A binder for this bacterial cupin type-2 domain protein faces a patch of strands and loops where aromatic rings lie among small polar groups and charges. It must cover the greasy surface without leaving polar atoms stripped of water and short of partners.

Target sequence: MQANLVHFTPGARTRWHRHPLGQTIYVTEGIGLCQERGGPIAVIRPGDRVRFEPGEDHWHGAAPTRFMAHLALNEVDEGHVAAEWGDEVTEDEYRAAPEIS

Starting binder, 70 residues: SFVDSDNDGADYSDEAAEEQMEKYRKYSRAELEQILAGDKKMAAIPGLSEKKARYARKMIPKLEKLLRER

All structures and binding effects here come from computation, not experiment. Each design adds binder mutations to the template, the best design so far, and is compared with it. Mutations come in pairs, so neither alone can be credited with the outcome.

Problem: How would Q34L and D39Y, both in helix 2, change the interaction with the target?

Solution: Predicted binding is about the same, and the starting design remains the template. Leucine trades glutamine's hydrogen bond to target T65 for nonpolar contact. Tyrosine covers target T9 and P10, which aspartate only grazed, while binder Y12 leaves target T9 and A12. Gains and losses may cancel.

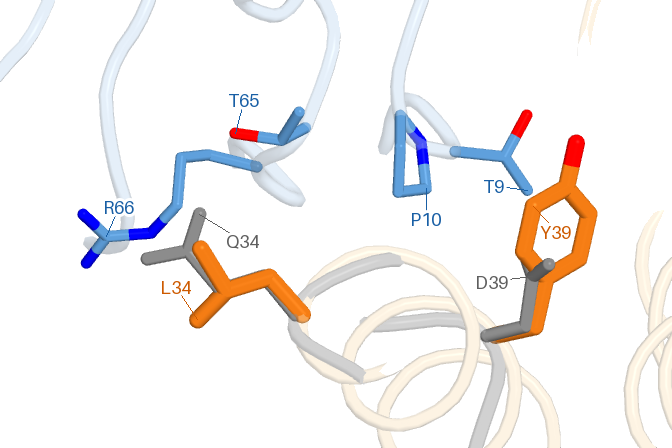
Q34L and D39Y near target T9, P10 and T65, with old side chains gray, new ones orange and target residues blue. Each close-up shows one of several predicted models, with close polar atoms joined by dashes; a bond that most other predictions lack is treated as absent in the text.

Problem: Are N7W, in the N-terminal loop, and I35F, in helix 2, bad news for binding?

Solution: Yes, the prediction is far worse. Asparagine skimmed target W85, and isoleucine rested against target P10 and T65. The variant cannot be placed reliably, so crowding by the larger rings is only a guess.

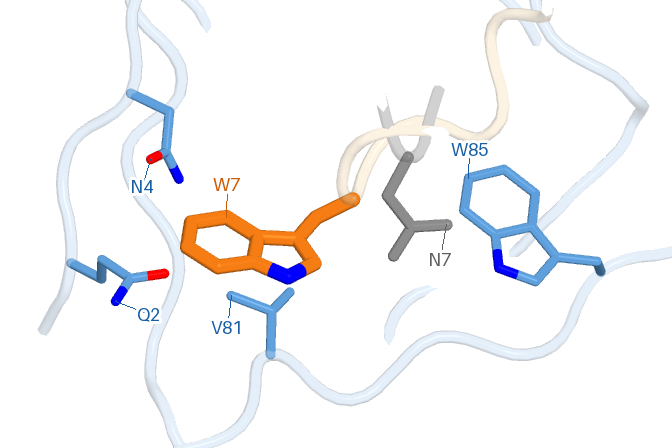
N7W near target N4, V81 and W85.

Problem: Should E31I with Q34M, both in helix 2, be considered a gain-of-binding variant?

Solution: No, a large loss is predicted. Position 31 still touches target T65, but methionine gives up glutamine's hydrogen bond to it and lies against target R66. Q34L lost that bond without evident harm, so the bond alone hardly explains this result.

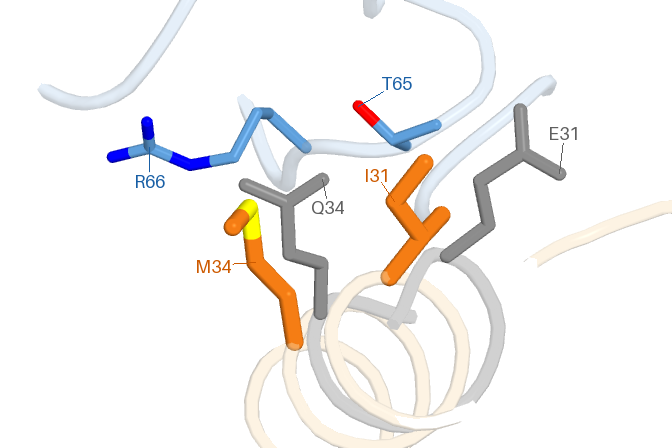
E31I and Q34M beside target T65 and R66.

Problem: How would F2Y, in the N-terminal loop, and M42L, in helix 2, affect the interaction?

Solution: They are expected to weaken it. Phenylalanine lay against target A3 and L71, whereas tyrosine only brushes A3. Methionine spanned target H7, F8, T9 and F67, but leucine keeps just H7 and T9. Binder I45 also leaves target F67. Poorer nonpolar coverage is a plausible cause.

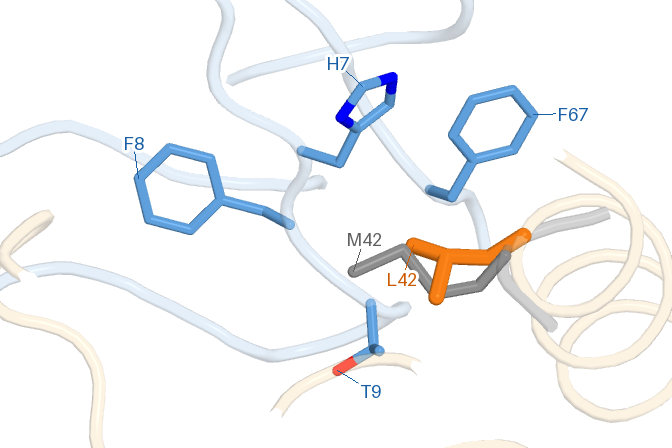
M42L with target H7, F8, T9 and F67.

Problem: Is it bad news to make A10Q, in the N-terminal loop, and I45Y, in the loop after helix 2?

Solution: Yes, modelled binding falls sharply. Alanine skirted target R13 and T14; glutamine meets target F8 and hydrogen-bonds to the H7 backbone. Position 45 keeps target H7 but exchanges F67 for a hydrogen bond to E29. Binder Y12 loses target T9 and A12. The new bonds may not repay the disturbed packing.

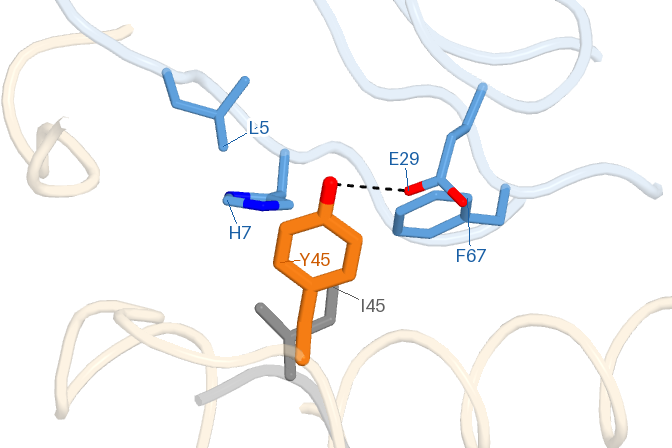
I45Y among target H7, E29 and F67.

Problem: Does I35T in helix 2, with Y55A in helix 3, count as a gain-of-binding variant?

Solution: No, it is predicted to lose heavily. No dependable binding arrangement emerges. Isoleucine covered target P10 and T65, and tyrosine covered target T9, so the smaller replacements probably remove useful nonpolar surface.

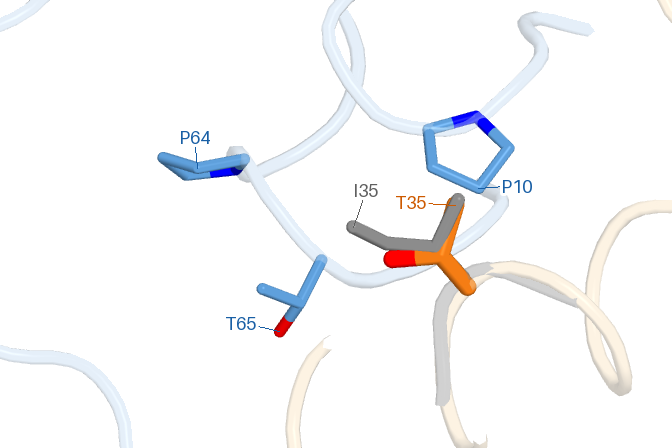
I35T overlaid on the template's pose, near target P10, P64 and T65.

Problem: What would V3P, in the N-terminal loop, and K41R, in helix 2, do to the interaction?

Solution: They are predicted to strengthen it, and this design becomes the template. Proline, like valine, only grazes target L5. Arginine preserves lysine's salt bridge to target E29 and contact with F67, and also lies against E29. Its broad guanidinium group may fit better, though proline could help by stiffening the loop.

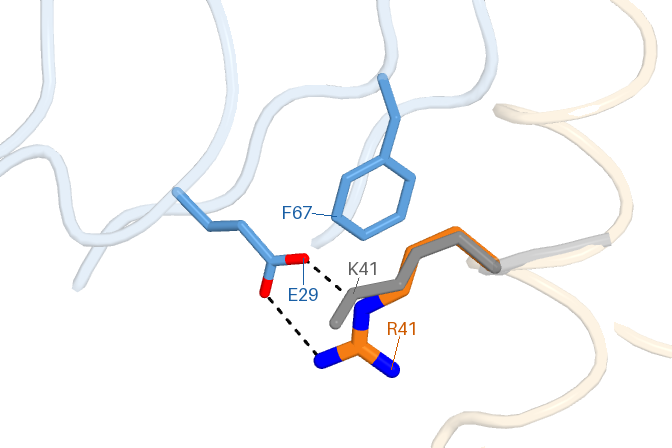
K41R beside target E29 and F67.

Problem: Would K23F in helix 1, with M42L in helix 2, be bad news for the binder?

Solution: Yes, computed binding is much weaker. Phenylalanine removes a likely repulsion from target R13 and still touches target E91, but forfeits the salt bridge to it. Leucine keeps methionine's partners this time, while binder Q34, R41 and I45 lose packing against target T65, E29 and F67, respectively. Both the lost bridge and the looser fit may contribute.

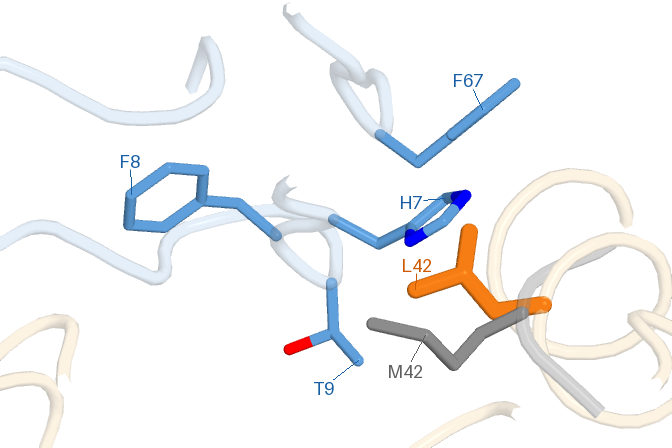
M42L against target H7, F8, T9 and F67.

Problem: Should I35Y with G38I, both in helix 2, be considered a gain-of-binding variant?

Solution: No, the predicted loss is large, and the binder's placement becomes uncertain. I35 sat against target P10 and T65, and G38 passed near target P10 and F67. Added bulk may prevent the helix from approaching these loops.

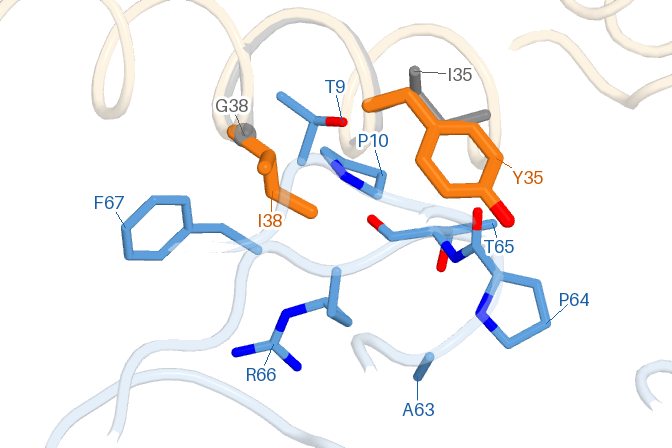
I35Y and G38I overlaid on the template's pose, by target P10, T65 and F67.

Problem: How would Y12F, in the N-terminal loop, and E31H, in helix 2, change the interaction?

Solution: They are expected to weaken it greatly. Tyrosine contacted target T9 and A12, and glutamate contacted target T65. Losing a hydroxyl or a negative charge could matter, but without a trustworthy modelled complex the cause stays open.

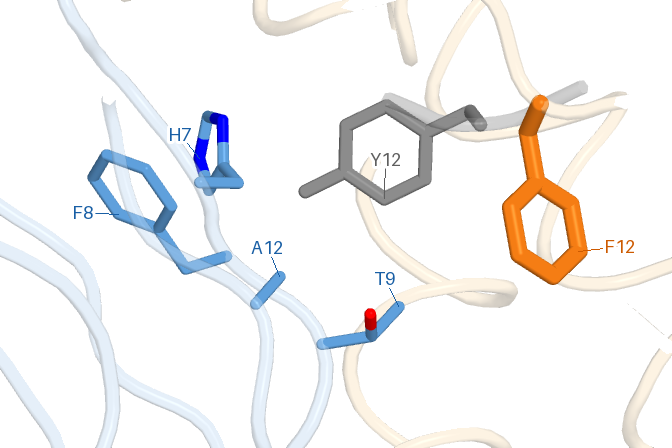
Y12F overlaid on the template's pose, near target T9 and A12.

Problem: Are D4T and Y12D, both in the N-terminal loop, bad news for binding?

Solution: Yes, the prediction is much poorer, with no convincing docked position. D4 touched and hydrogen-bonded to target H7, and Y12 lay over target T9 and A12. Threonine may not reproduce that bond, and aspartate lacks the ring's covering surface.

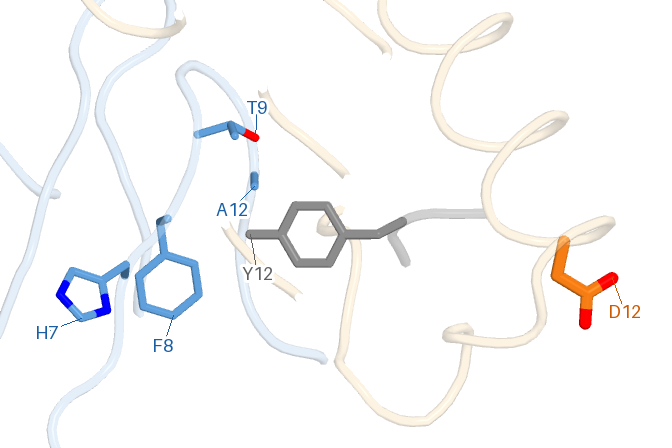
Y12D overlaid on the template's pose, beside target T9 and A12.

Problem: Is Y27D with I45V, in the loops before and after helix 2, a gain-of-binding variant?

Solution: No, the predicted effect is about neutral, and the template stays. Tyrosine's hydrogen bond to target R95 disappears, and aspartate finds no lasting partner. Valine retains isoleucine's contacts with target H7 and F67. The bond to R95 therefore seems dispensable.

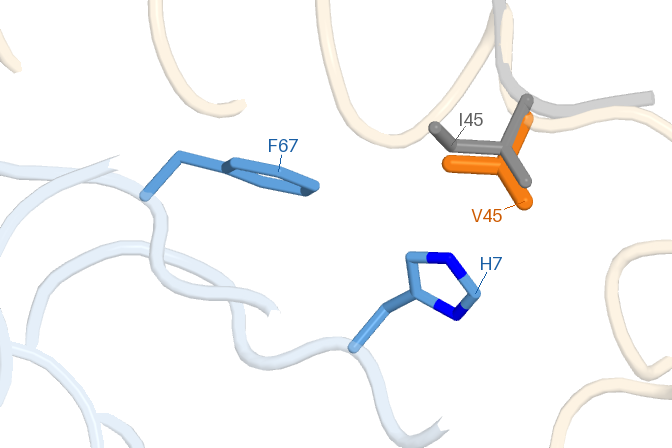
I45V beside target H7 and F67.

Problem: How would R41L in helix 2 and K52L in helix 3 alter the interaction?

Solution: They are predicted to weaken it severely, leaving the binding geometry unresolved. Arginine paired with target E29 and leaned on F67; lysine hydrogen-bonded to the backbone of target H7. Leucine can supply neither polar interaction, a likely reason for the loss.

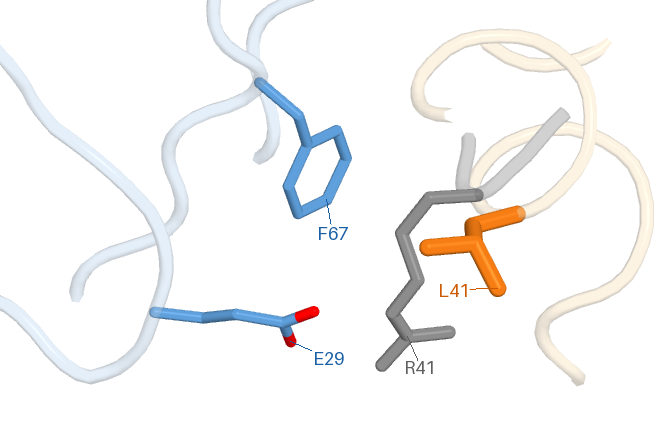
R41L overlaid on the template's pose, near target E29 and F67.

Problem: Do R41N and M42R, neighbours in helix 2, spell bad news for binding?

Solution: Yes, computed binding drops steeply, and no credible arrangement is found. Short, neutral asparagine cannot replace the salt bridge to target E29. Arginine brings charge to where methionine nestled against target H7, F8, T9 and F67, probably a costly place to bury it.

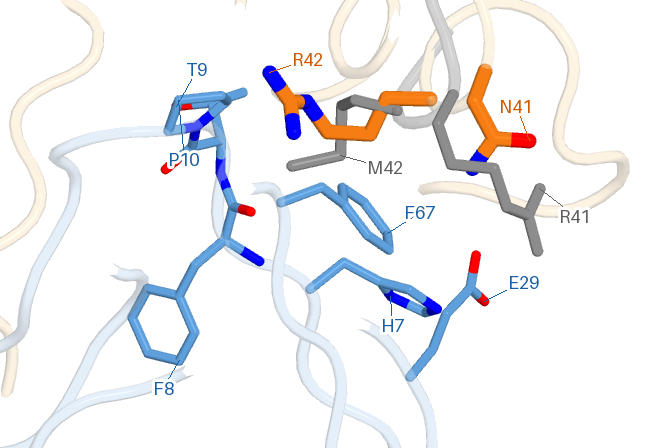
R41N and M42R overlaid on the template's pose, among target H7, F8, E29 and F67.

Problem: Should P3D, in the N-terminal loop, with I45T, after helix 2, be considered a gain-of-binding variant?

Solution: Yes, a gain is predicted, and this design becomes the template. Aspartate only skims target L5, as proline did. Threonine keeps isoleucine's contact with target H7 but releases F67. These contacts do not explain the gain; perhaps polar side chains suit partly exposed positions.

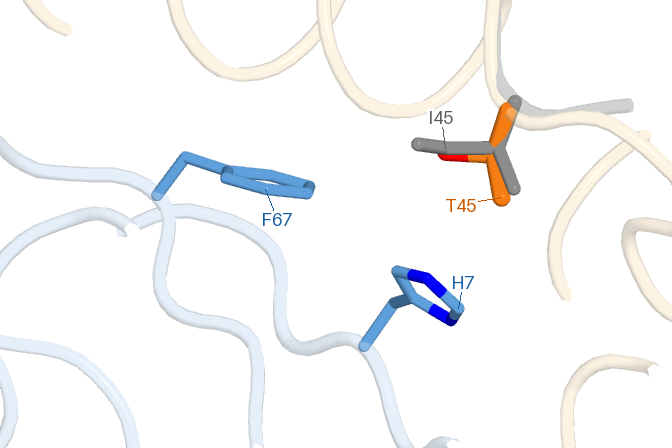
I45T near target H7 and F67.

Problem: How would F2I, in the N-terminal loop, and M42Y, in helix 2, change the interaction?

Solution: They are expected to weaken it substantially. Position 2 leaves target A3 and L71 for Q2, and position 42 keeps target H7 and T9 but loses F8 and F67. The binder shifts: its L48 gains target H7, but its D4, S5 and D8 lose interactions with target H7, L5 and V6, respectively. The new shapes seem to unseat the loop from the strand.

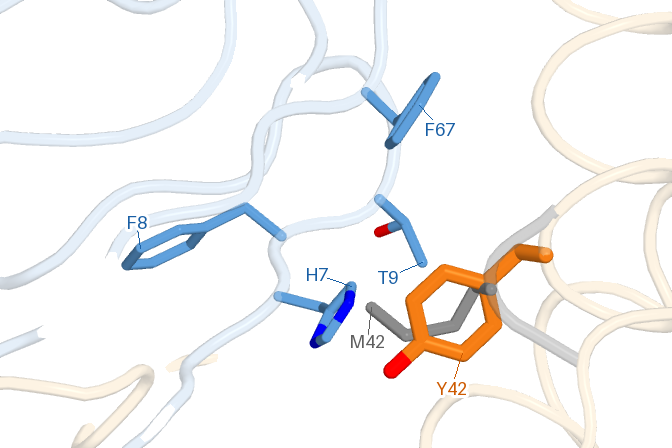
M42Y with target H7, F8, T9 and F67.

Problem: Is D8L in the N-terminal loop, with R41K in helix 2, bad news?

Solution: Yes, predicted binding is far weaker. Position 8 moves from target V6 and F8 to W85. Lysine still bridges to target E29 and touches F67, but packs less against E29. Despite new contacts from binder D4 and L48, binder F2 leaves target L71, and binder S5 and G9 lose backbone hydrogen bonds to target L5 and R15. Leucine may pull the loop out of alignment.

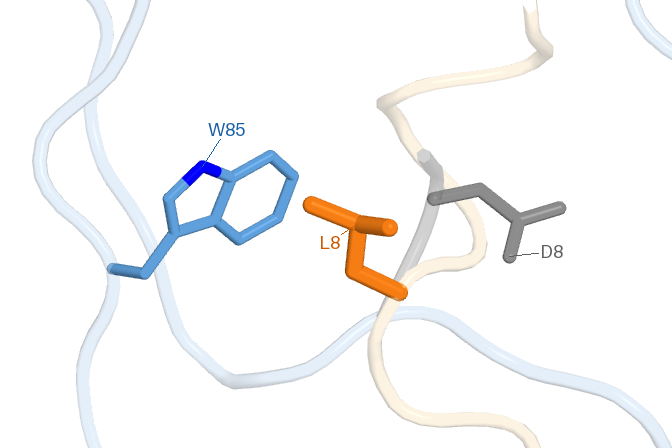
D8L near target W85, with the old binder overlaid on the new pose.

Problem: Does F2L in the N-terminal loop, with R41K in helix 2, qualify as a gain-of-binding variant?

Solution: No, a loss is predicted. Leucine merely brushes target A3, N4, L5 and L71, where phenylalanine sat firmly against A3 and L71. Lysine again keeps the bridge to target E29 and the F67 contact with less packing, while binder L48 gains target H7. Either looser fit could be responsible.

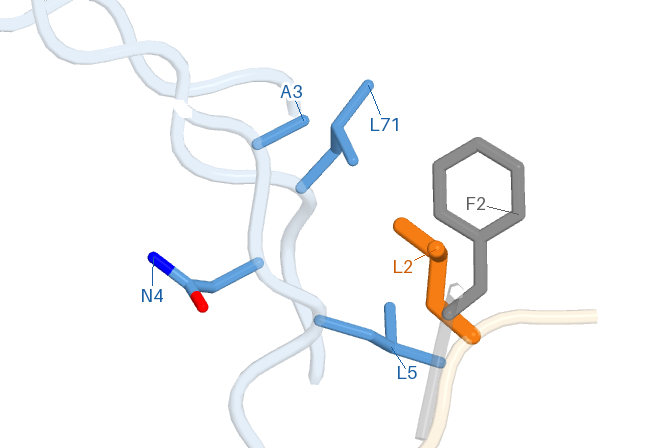
F2L near target A3, N4, L5 and L71.

Problem: How would N7L, in the N-terminal loop, and D39Y, in helix 2, affect the interaction?

Solution: They are predicted to weaken it greatly. Position 7 moves from the fringe of target W85 onto N4 and V6. Tyrosine covers target T9 and P10 more fully than aspartate and hydrogen-bonds to T9. Binder Y27 gains target T65, but binder F2 slips from target L71 to N4, binder D4 loses packing against target H7, and binder S5 loses its backbone bond to target L5. D39Y was tolerated alongside Q34L, so suspicion falls on N7L, without proof.

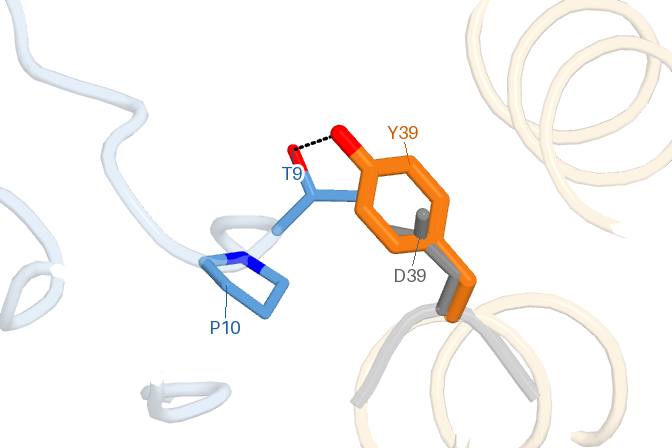
D39Y beside target T9 and P10.

The best design overall carries V3D, K41R and I45T. It is predicted to bind far better than the starting design, with a confidently modelled interface.

Final binder: SFDDSDNDGADYSDEAAEEQMEKYRKYSRAELEQILAGDKRMAATPGLSEKKARYARKMIPKLEKLLRER

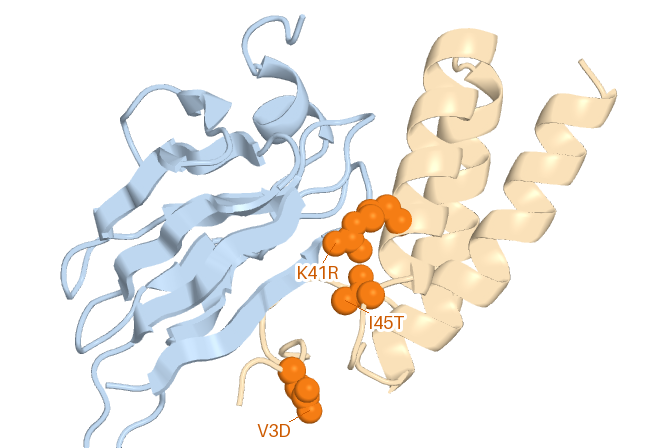
The final complex, with the target pale blue, the binder pale orange and side chains that differ from the start as orange spheres.

The predictions favor a binder loop that follows the target's N-terminal strand. Keep phenylalanine at binder position 2 against target A3 and L71, aspartate at 4 bonding to target H7, aspartate at 8 beside target V6 and F8, and tyrosine at 12 over target T9 and A12. Preserve the backbone bonds from binder S5 and G9 to target L5 and R15.

In helix 2, they favor isoleucine at 35 against target P10 and T65, little bulk at 38, arginine at 41 paired with target E29, and flexible, nonpolar methionine at 42 across target H7 to T9 and F67. Binder K23, K52 and Y55 look worth keeping for target E91, H7 and T9, respectively. Binder positions 3, 27 and 45 appear more forgiving, with small side chains suiting 45.

They discourage greasy replacements at binder positions 7 and 8, rings at 35, 42 and 45, and loss of the positive charge at 41, although each of these was seen only alongside another mutation.